Client: The site on 30S ribosomal protein S17, from the Patescibacteria group, mixes exposed strands and valines with charged side chains. How can an antibody Fv cover the greasy parts while satisfying the polar ones?

The target sequence: MKKLTGTVVTNQMTNAVVVAVRKVWRHPLYKKVVERTSRIKAHTDEKLTVGDVVTLVPTRPLSKQIHFKVGEVVTDTKTKT

The starting Fv: VH: EVKLEESGGGLVQPGGSMKLSCAASGFTFSDRQMDWVRQSPEKGLEWVAEILKKSDGGATNYAESVKGRFTISRDDSRSVVYLQMNNLKPEDTGIYYCTGLNMRYWGQGTTLTVSS VL: DIVLTQSPASLAVSLGQRATISCRASESLVVIGKNLLNWFQQKAGQPPKFLIYAASKRFSGVPARFSGSGSGTDFSLIIHPVEEDDTAVYFCQQILSQDQTFGGGTKLEIK

The two are predicted to dock like this:
Amino acid sequence: MKKLTGTVVTNQMTNAVVVAVRKVWRHPLYKKVVERTSRIKAHTDEKLTVGDVVTLVPTRPLSKQIHFKVGEVVTDTKTKT
Amino acid sequence: EVKLEESGGGLVQPGGSMKLSCAASGFTFSDRQMDWVRQSPEKGLEWVAEILKKSDGGATNYAESVKGRFTISRDDSRSVVYLQMNNLKPEDTGIYYCTGLNMRYWGQGTTLTVSS
Amino acid sequence: DIVLTQSPASLAVSLGQRATISCRASESLVVIGKNLLNWFQQKAGQPPKFLIYAASKRFSGVPARFSGSGSGTDFSLIIHPVEEDDTAVYFCQQILSQDQTFGGGTKLEIK
């Protein structure tokens, strides 16, 4: 299962965030670059801030709309164990 | 203090196998993903493999150049990540680093030489 | 794969002067206002050391004379004032794609 990287765009939910994920590919017929941004709800046990960069890991459905959880917080400056 | 220490490198013939180890300390190993990155004069720094934490399913991902030949694994009870390398090629020659905490910390590296 | 092209391949800078190292990405590294570009320093005989994340943010313990700038596809690492301890190879890295890639490196020498 492929891991996704995205930016937190909402953090108002309990134990969940909405993450924007940018997809870029080349159109197979016309060879032009195509970009799409998807909004994905993800479970988190951490308090995240809008603008945080996170990885998303596929998981068993936690609700009808939550099929991902937050993996790593890429913008986290903490080195604590 | 975060410490990462690789071992297991050496000289091997093409087609051979080698297993690298990386001992980690100074952070909660089971809560973090780990990566292997290699470095050679010809190709520079190359990401090789990742292994996610157990609570994320322990999923593994590989660079296309090593897929099917390399296997990353981890032993959370010993805080060690491994890289099993099979069917080695001369282009796999390089210094292999383990990295953690979103590549904030790197070990000193272990050298693999694949040569006849 | 996202290709990162660094320039120059090497440069020599007098003590106390400004060094500017460029990294150009083959596609934009922006996700909702965040540039997914890191910088590393590697001194001879040592592993890479993490310097800059999110194009411009210094990692803990990195001196203020290191700064990063740029957005989208064009990024710079700036070292000012340059000190003798800054002799190293500098690498950029993109983390937008799972197949993370690094630049080819820029060697900085202090004269």

Consultant: We can compare substitutions round by round against the running best. All structures and changes in binding here are computed, and none is confirmed by measurement. HC and LC mark the binder's heavy and light chains, each numbered sequentially; unmarked residues are the target's.

Client: First, HC glutamate 50 to glycine and HC aspartate 56 to tyrosine, in CDR-H2. The acids form salt bridges with Lys3 and Lys69, respectively. True or false: this variant binds less tightly?

Consultant: True, far less in the prediction, which finds no reliable binding arrangement. Removing both charges probably leaves those lysines unpaired.

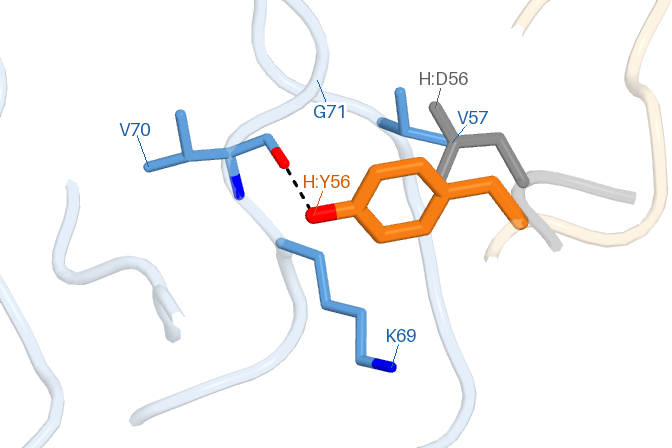
HC aspartate 56 to tyrosine near Val57 and Lys69, with old side chain gray, new orange and target residues blue. The close-ups each come from a single predicted structure, whose polar contacts are dashed; some don't hold up in repeat predictions, and the text doesn't count them.

Client: In CDR-L1, LC leucine 29 to isoleucine and LC valine 31 to glycine. The leucine grazes Arg22; the valine's backbone hydrogen-bonds to Thr7. Would you expect destabilisation?

Consultant: Yes, severe destabilisation is predicted, with no dependable placement. Glycine may loosen the loop, though isoleucine could also distort it.

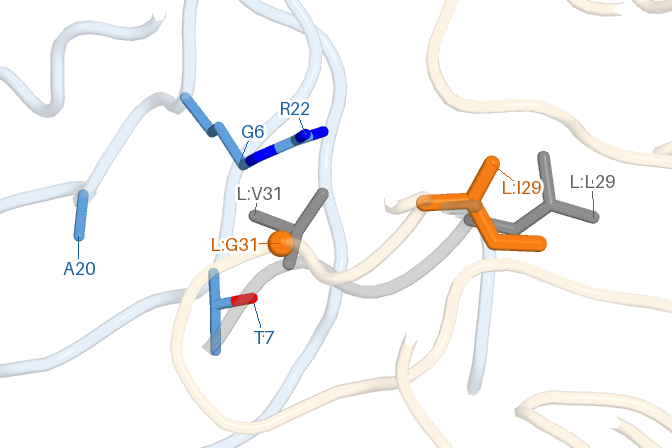
LC valine 31 to glycine and leucine 29 to isoleucine, near Thr7 and Arg22.

Client: LC glutamate 27, skimming Val24, to serine, and LC serine 97, without steady contact, to glutamine. Are these tolerated without loss of affinity?

Consultant: Yes, and predicted affinity improves greatly, making this the running best. LC Ser27 brushes Val24 and Val33, while LC Gln97 hydrogen-bonds to Val24's backbone. HC Lys53 also gains a bond to Gly71's backbone. Glutamine's reach and less charge beside the valines may both help.

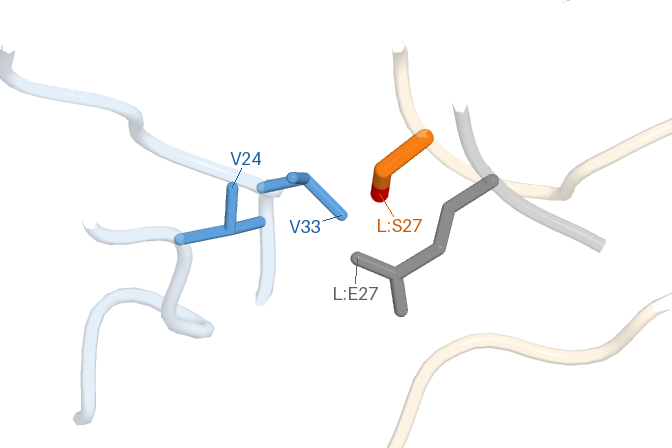
LC glutamate 27 to serine, near Val24 and Val33.

Client: HC aspartate 56 to leucine, and LC valine 31 to alanine. Besides their polar bonds, the aspartate lies against Val57 and Lys69, the valine against Ala20 and Arg22. I wonder whether this weakens binding.

Consultant: Yes, predicted binding is much weaker. Leucine keeps the packing without the salt bridge; alanine keeps the Thr7 bond without the packing. Either loss could matter.

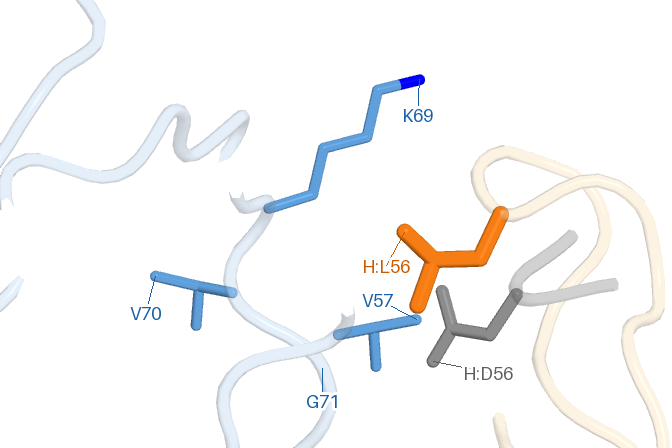
HC aspartate 56 to leucine, near Val57 and Lys69.

Client: HC arginine 32 to asparagine and HC aspartate 56 to tryptophan replace the partners of Glu72 and Lys69. True or false: binding loosens?

Consultant: True, sharply in the model, and no trustworthy complex emerges. Neither neutral replacement can form a salt bridge, a plausible cause.

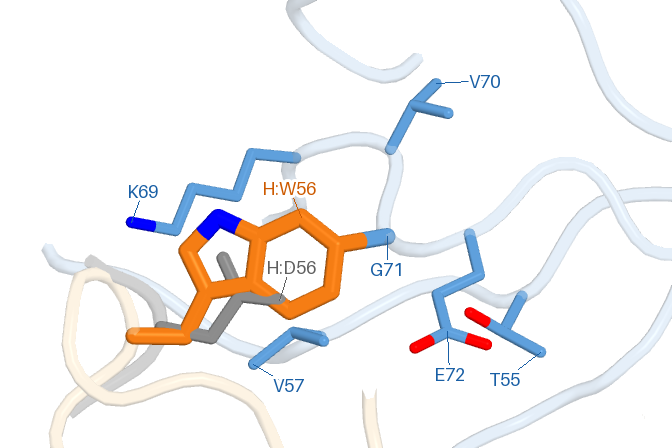
HC aspartate 56 to tryptophan, near Val57, Lys69 and Glu72.

Client: Now HC glutamate 50 to aspartate, HC serine 55 to arginine, HC aspartate 56 to glutamate and LC tyrosine 53 to phenylalanine. The acids pair with Lys3 and Lys69, the serine's backbone bonds to Lys69, and the tyrosine meets Thr75. Would these destabilise the complex?

Consultant: Yes, that is the prediction. HC Asp50 retains its bridge and LC Phe53 contacts Thr75 and Thr77, but the bonds to Lys69 and Gly71 disappear. Acid length may matter here, or the new arginine may repel Lys69.

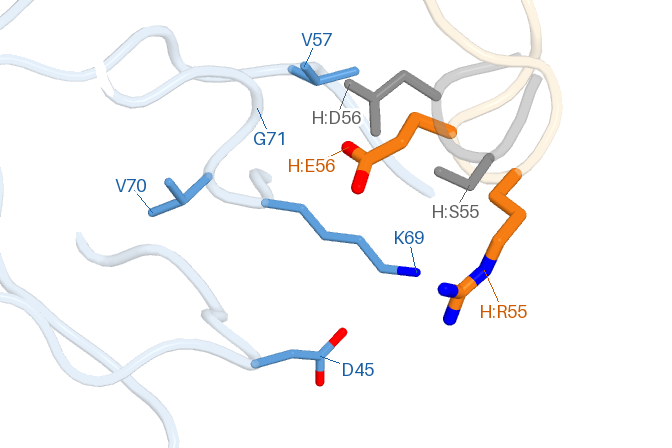
HC aspartate 56 to glutamate and serine 55 to arginine, near Val57 and Lys69.

Client: HC aspartate 31, barely reaching Glu72, to lysine, and HC arginine 104, bonded to Val74's backbone, to isoleucine. Is affinity preserved?

Consultant: Yes, predicted affinity is about unchanged, so the running best stays. The lysine remains peripheral. Isoleucine and LC Phe59 settle against Thr77, perhaps offsetting the lost bond.

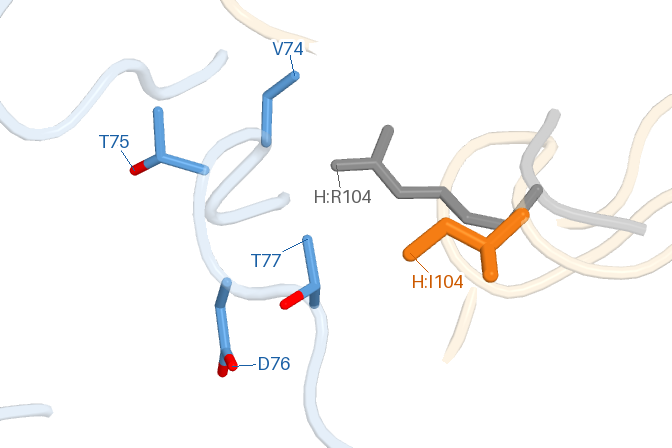
HC arginine 104 to isoleucine, near Val74 and Thr77.

Client: Consider HC leucine 52 to aspartate, HC lysine 53 to leucine, HC serine 55 to proline and LC isoleucine 32 to threonine. The originals touch, in order, Val57, Gly71, Lys69 and a patch of Thr7, Val9 and Ala20. Is this a weaker binder?

Consultant: Far weaker, as computed, with no credible docking. Charge beside Val57 or proline reshaping CDR-H2 could be responsible, but the effects are inseparable.

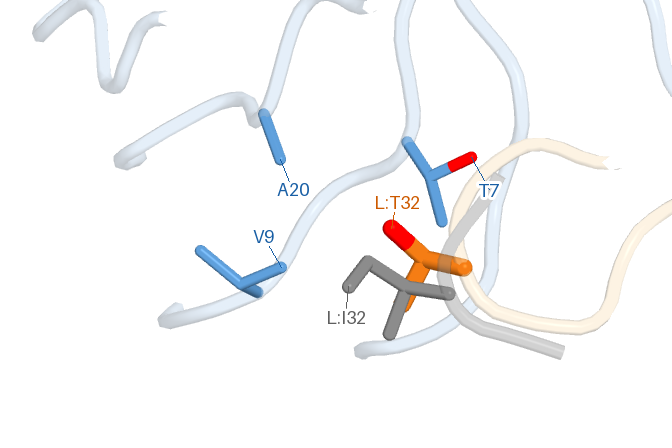
LC isoleucine 32 to threonine, near Thr7, Val9 and Ala20.

Client: HC arginine 104, on Val74's backbone, to lysine, and LC aspartate 99, with no lasting contact, to proline. True or false: this binds less tightly?

Consultant: False; it is predicted to bind more tightly and becomes the running best. Lysine keeps the bond and adds packing on Thr77, while HC Asn102 shifts its hydrogen bond from Val73 to Glu72. Proline stays clear of the target but might stiffen CDR-L3.

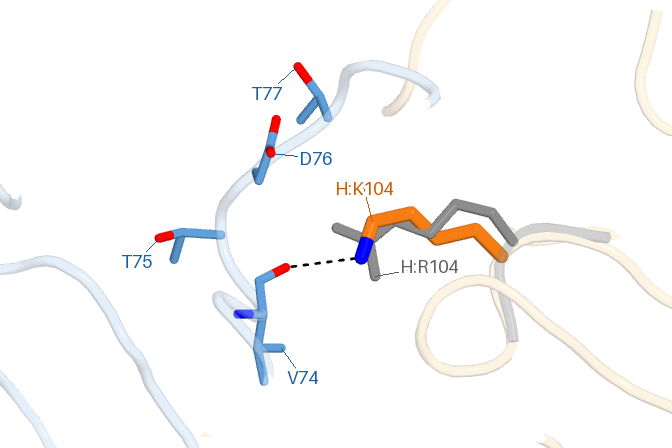
HC arginine 104 to lysine, near Val74 and Thr77.

Client: HC aspartate 56, paired with Lys69, to tyrosine, and HC lysine 104, on Val74 and Thr77, to leucine. Would you expect a less stable complex?

Consultant: Yes, far less stable in the model. Tyrosine spreads across Val57 and Lys69 through Gly71, bonding to Val70's backbone, and leucine retains Thr77. The extra contact apparently cannot repay the lost salt bridge and the lost hydrogen bonds to Lys69, Gly71 and Val74.

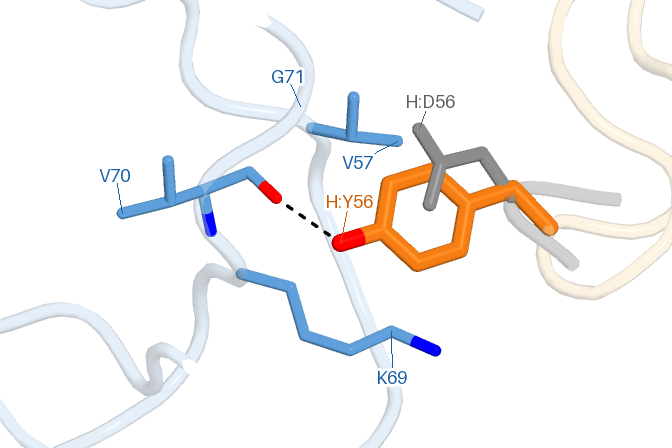
HC aspartate 56 to tyrosine, near Val57, Lys69, Val70 and Gly71.

Client: HC aspartate 31 to glutamate and HC arginine 32 to tryptophan. The first grazes Glu72; the second forms a salt bridge with it. Does affinity survive?

Consultant: No, predicted affinity falls. Both reach Lys80, and tryptophan rests on Glu72, but that acid probably needs a positive partner.

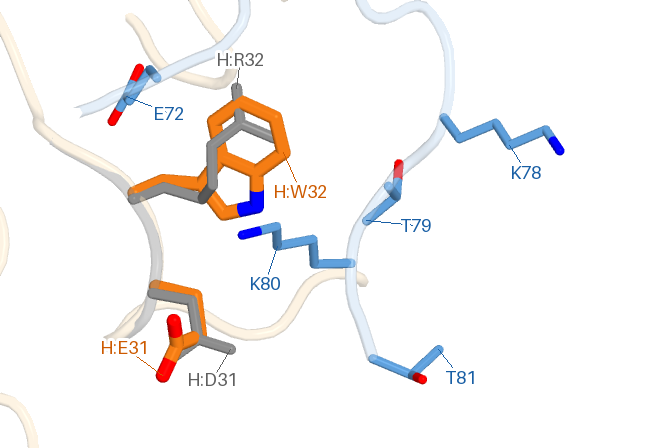
HC arginine 32 to tryptophan and aspartate 31 to glutamate, near Glu72 and Lys80.

Client: LC valine 30 to leucine and LC glutamine 98 to glutamate. The valine skims Arg22, the glutamine Lys2 and Lys3. I wonder whether binding weakens.

Consultant: It is predicted to strengthen, and both are carried forward. Leucine still only skims Arg22, so the likelier contributor is glutamate's new salt bridge with Lys3.

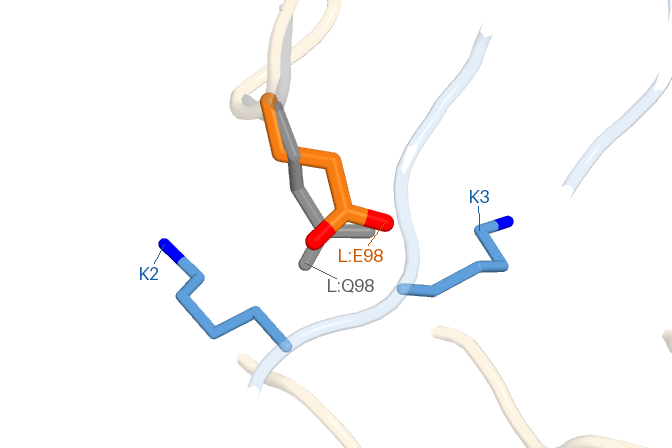
LC glutamine 98 to glutamate, near Lys2 and Lys3.

Client: LC serine 28 to threonine and LC glutamine 97 to histidine. The serine's backbone bonds to Arg22, the glutamine to Val24's backbone. True or false: binding is less tight?

Consultant: True, by a wide predicted margin. Threonine merely leans on Arg22, and histidine hardly reaches Val24. Both hydrogen bonds vanish, suggesting they need precise geometry.

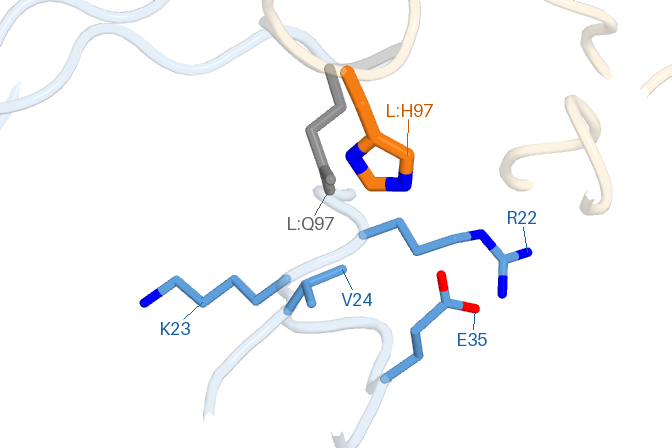
LC glutamine 97 to histidine, near Arg22 and Val24.

Client: HC lysine 53, bonded to Gly71's backbone, to glutamine, and LC serine 27, against Val24, to glycine. Would these destabilise the complex?

Consultant: Yes, according to the model. Glutamine only brushes Glu72, and glycine barely meets Val24 and Val33. New LC packing elsewhere seemingly fails to compensate.

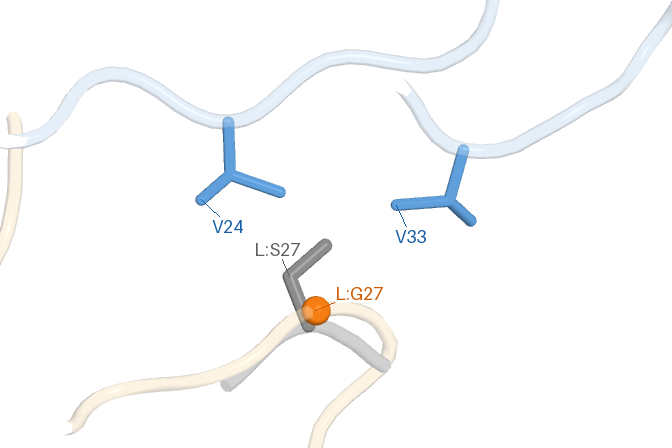
LC serine 27 to glycine, near Val24 and Val33.

Client: HC lysine 54 to alanine, LC serine 27 to glutamate, LC glutamine 97 to glutamate and LC glutamate 98 to glutamine. The lysine has no steady contact, the next two engage Val24, and the glutamate pairs with Lys3. Are these tolerated?

Consultant: No, much predicted affinity is lost. Alanine makes no contact and LC Glu27 still meets Val24, but LC Glu97 disengages and LC Gln98 forfeits the bridge. Where the charge sits appears to matter.

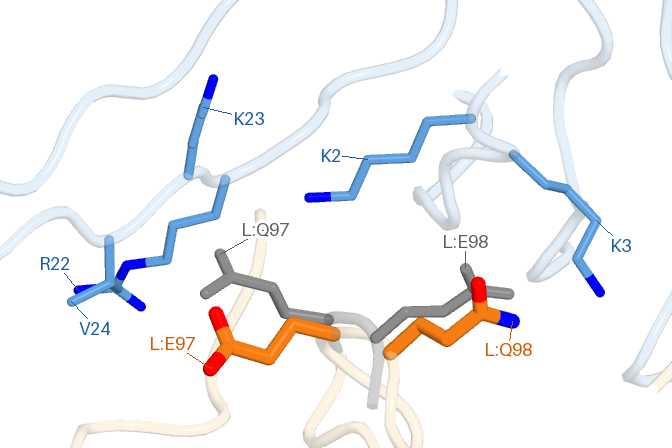
LC glutamine 97 to glutamate and glutamate 98 to glutamine, near Lys3 and Val24.

Client: HC threonine 28 to isoleucine, LC isoleucine 32 to alanine, LC glycine 33 to lysine and LC lysine 34 to arginine. The threonine bonds to the backbones of Lys80 and Thr81, the isoleucine covers Val9 and Ala20, the glycine is free, and the lysine touches Thr7 and Gly51. Is the result weaker?

Consultant: Stronger, the prediction says, and it becomes the running best. HC Ile28 rests on Thr81 and LC Ala32 on Thr7, while LC Lys33 makes no steady contact. LC Arg34 adds Val53 packing and a bond to Gly51's backbone, which may outweigh the surrendered contacts.

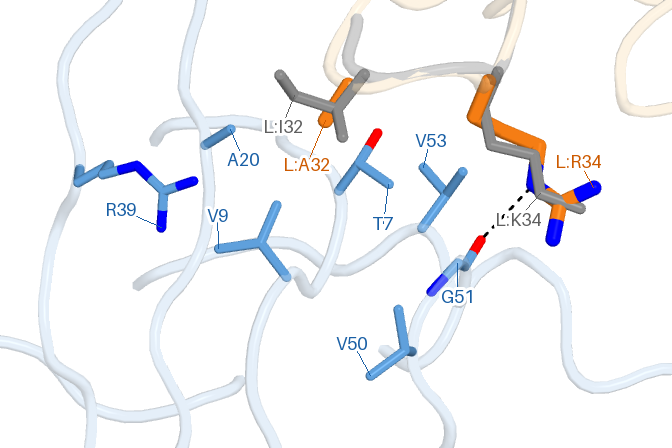
LC lysine 34 to arginine and isoleucine 32 to alanine, near Thr7, Gly51 and Val53.

Client: Which design is best overall?

Consultant: That one, predicted to be far better than the start, with a confidently modelled interface: VH: EVKLEESGGGLVQPGGSMKLSCAASGFIFSDRQMDWVRQSPEKGLEWVAEILKKSDGGATNYAESVKGRFTISRDDSRSVVYLQMNNLKPEDTGIYYCTGLNMKYWGQGTTLTVSS VL: DIVLTQSPASLAVSLGQRATISCRASSSLLVAKRNLLNWFQQKAGQPPKFLIYAASKRFSGVPARFSGSGSGTDFSLIIHPVEEDDTAVYFCQQILQEPQTFGGGTKLEIK

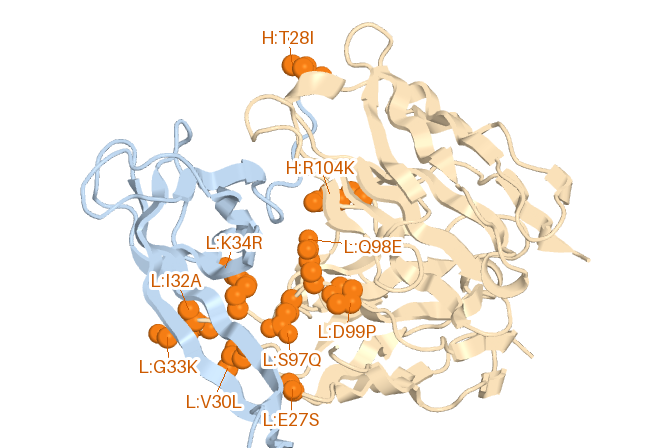
The final complex, target pale blue and binder pale orange, with side chains differing from the start as orange spheres.

Client: What does this target want?

Consultant: The predictions favor matched charges: HC Asp56 for Lys69, HC Arg32 for Glu72, and HC Glu50 with LC Glu98 for Lys3. They also favor side chains that donate hydrogen bonds to exposed backbone: HC Lys53 at Gly71, HC Lys104 at Val74, LC Gln97 at Val24 and LC Arg34 at Gly51. Small LC Ser28 presents its backbone to Arg22, while nonpolar HC Leu52 and LC Val31 cover Val57 and Ala20.

Since substitutions always come in groups, individual credit is uncertain. Still, the predictions argue against shrinking LC Val31, replacing LC Gln97 with histidine or glutamate, and trading salt bridges for bulk. Every variant replacing HC Asp56 fares worse, even the one that keeps its charge.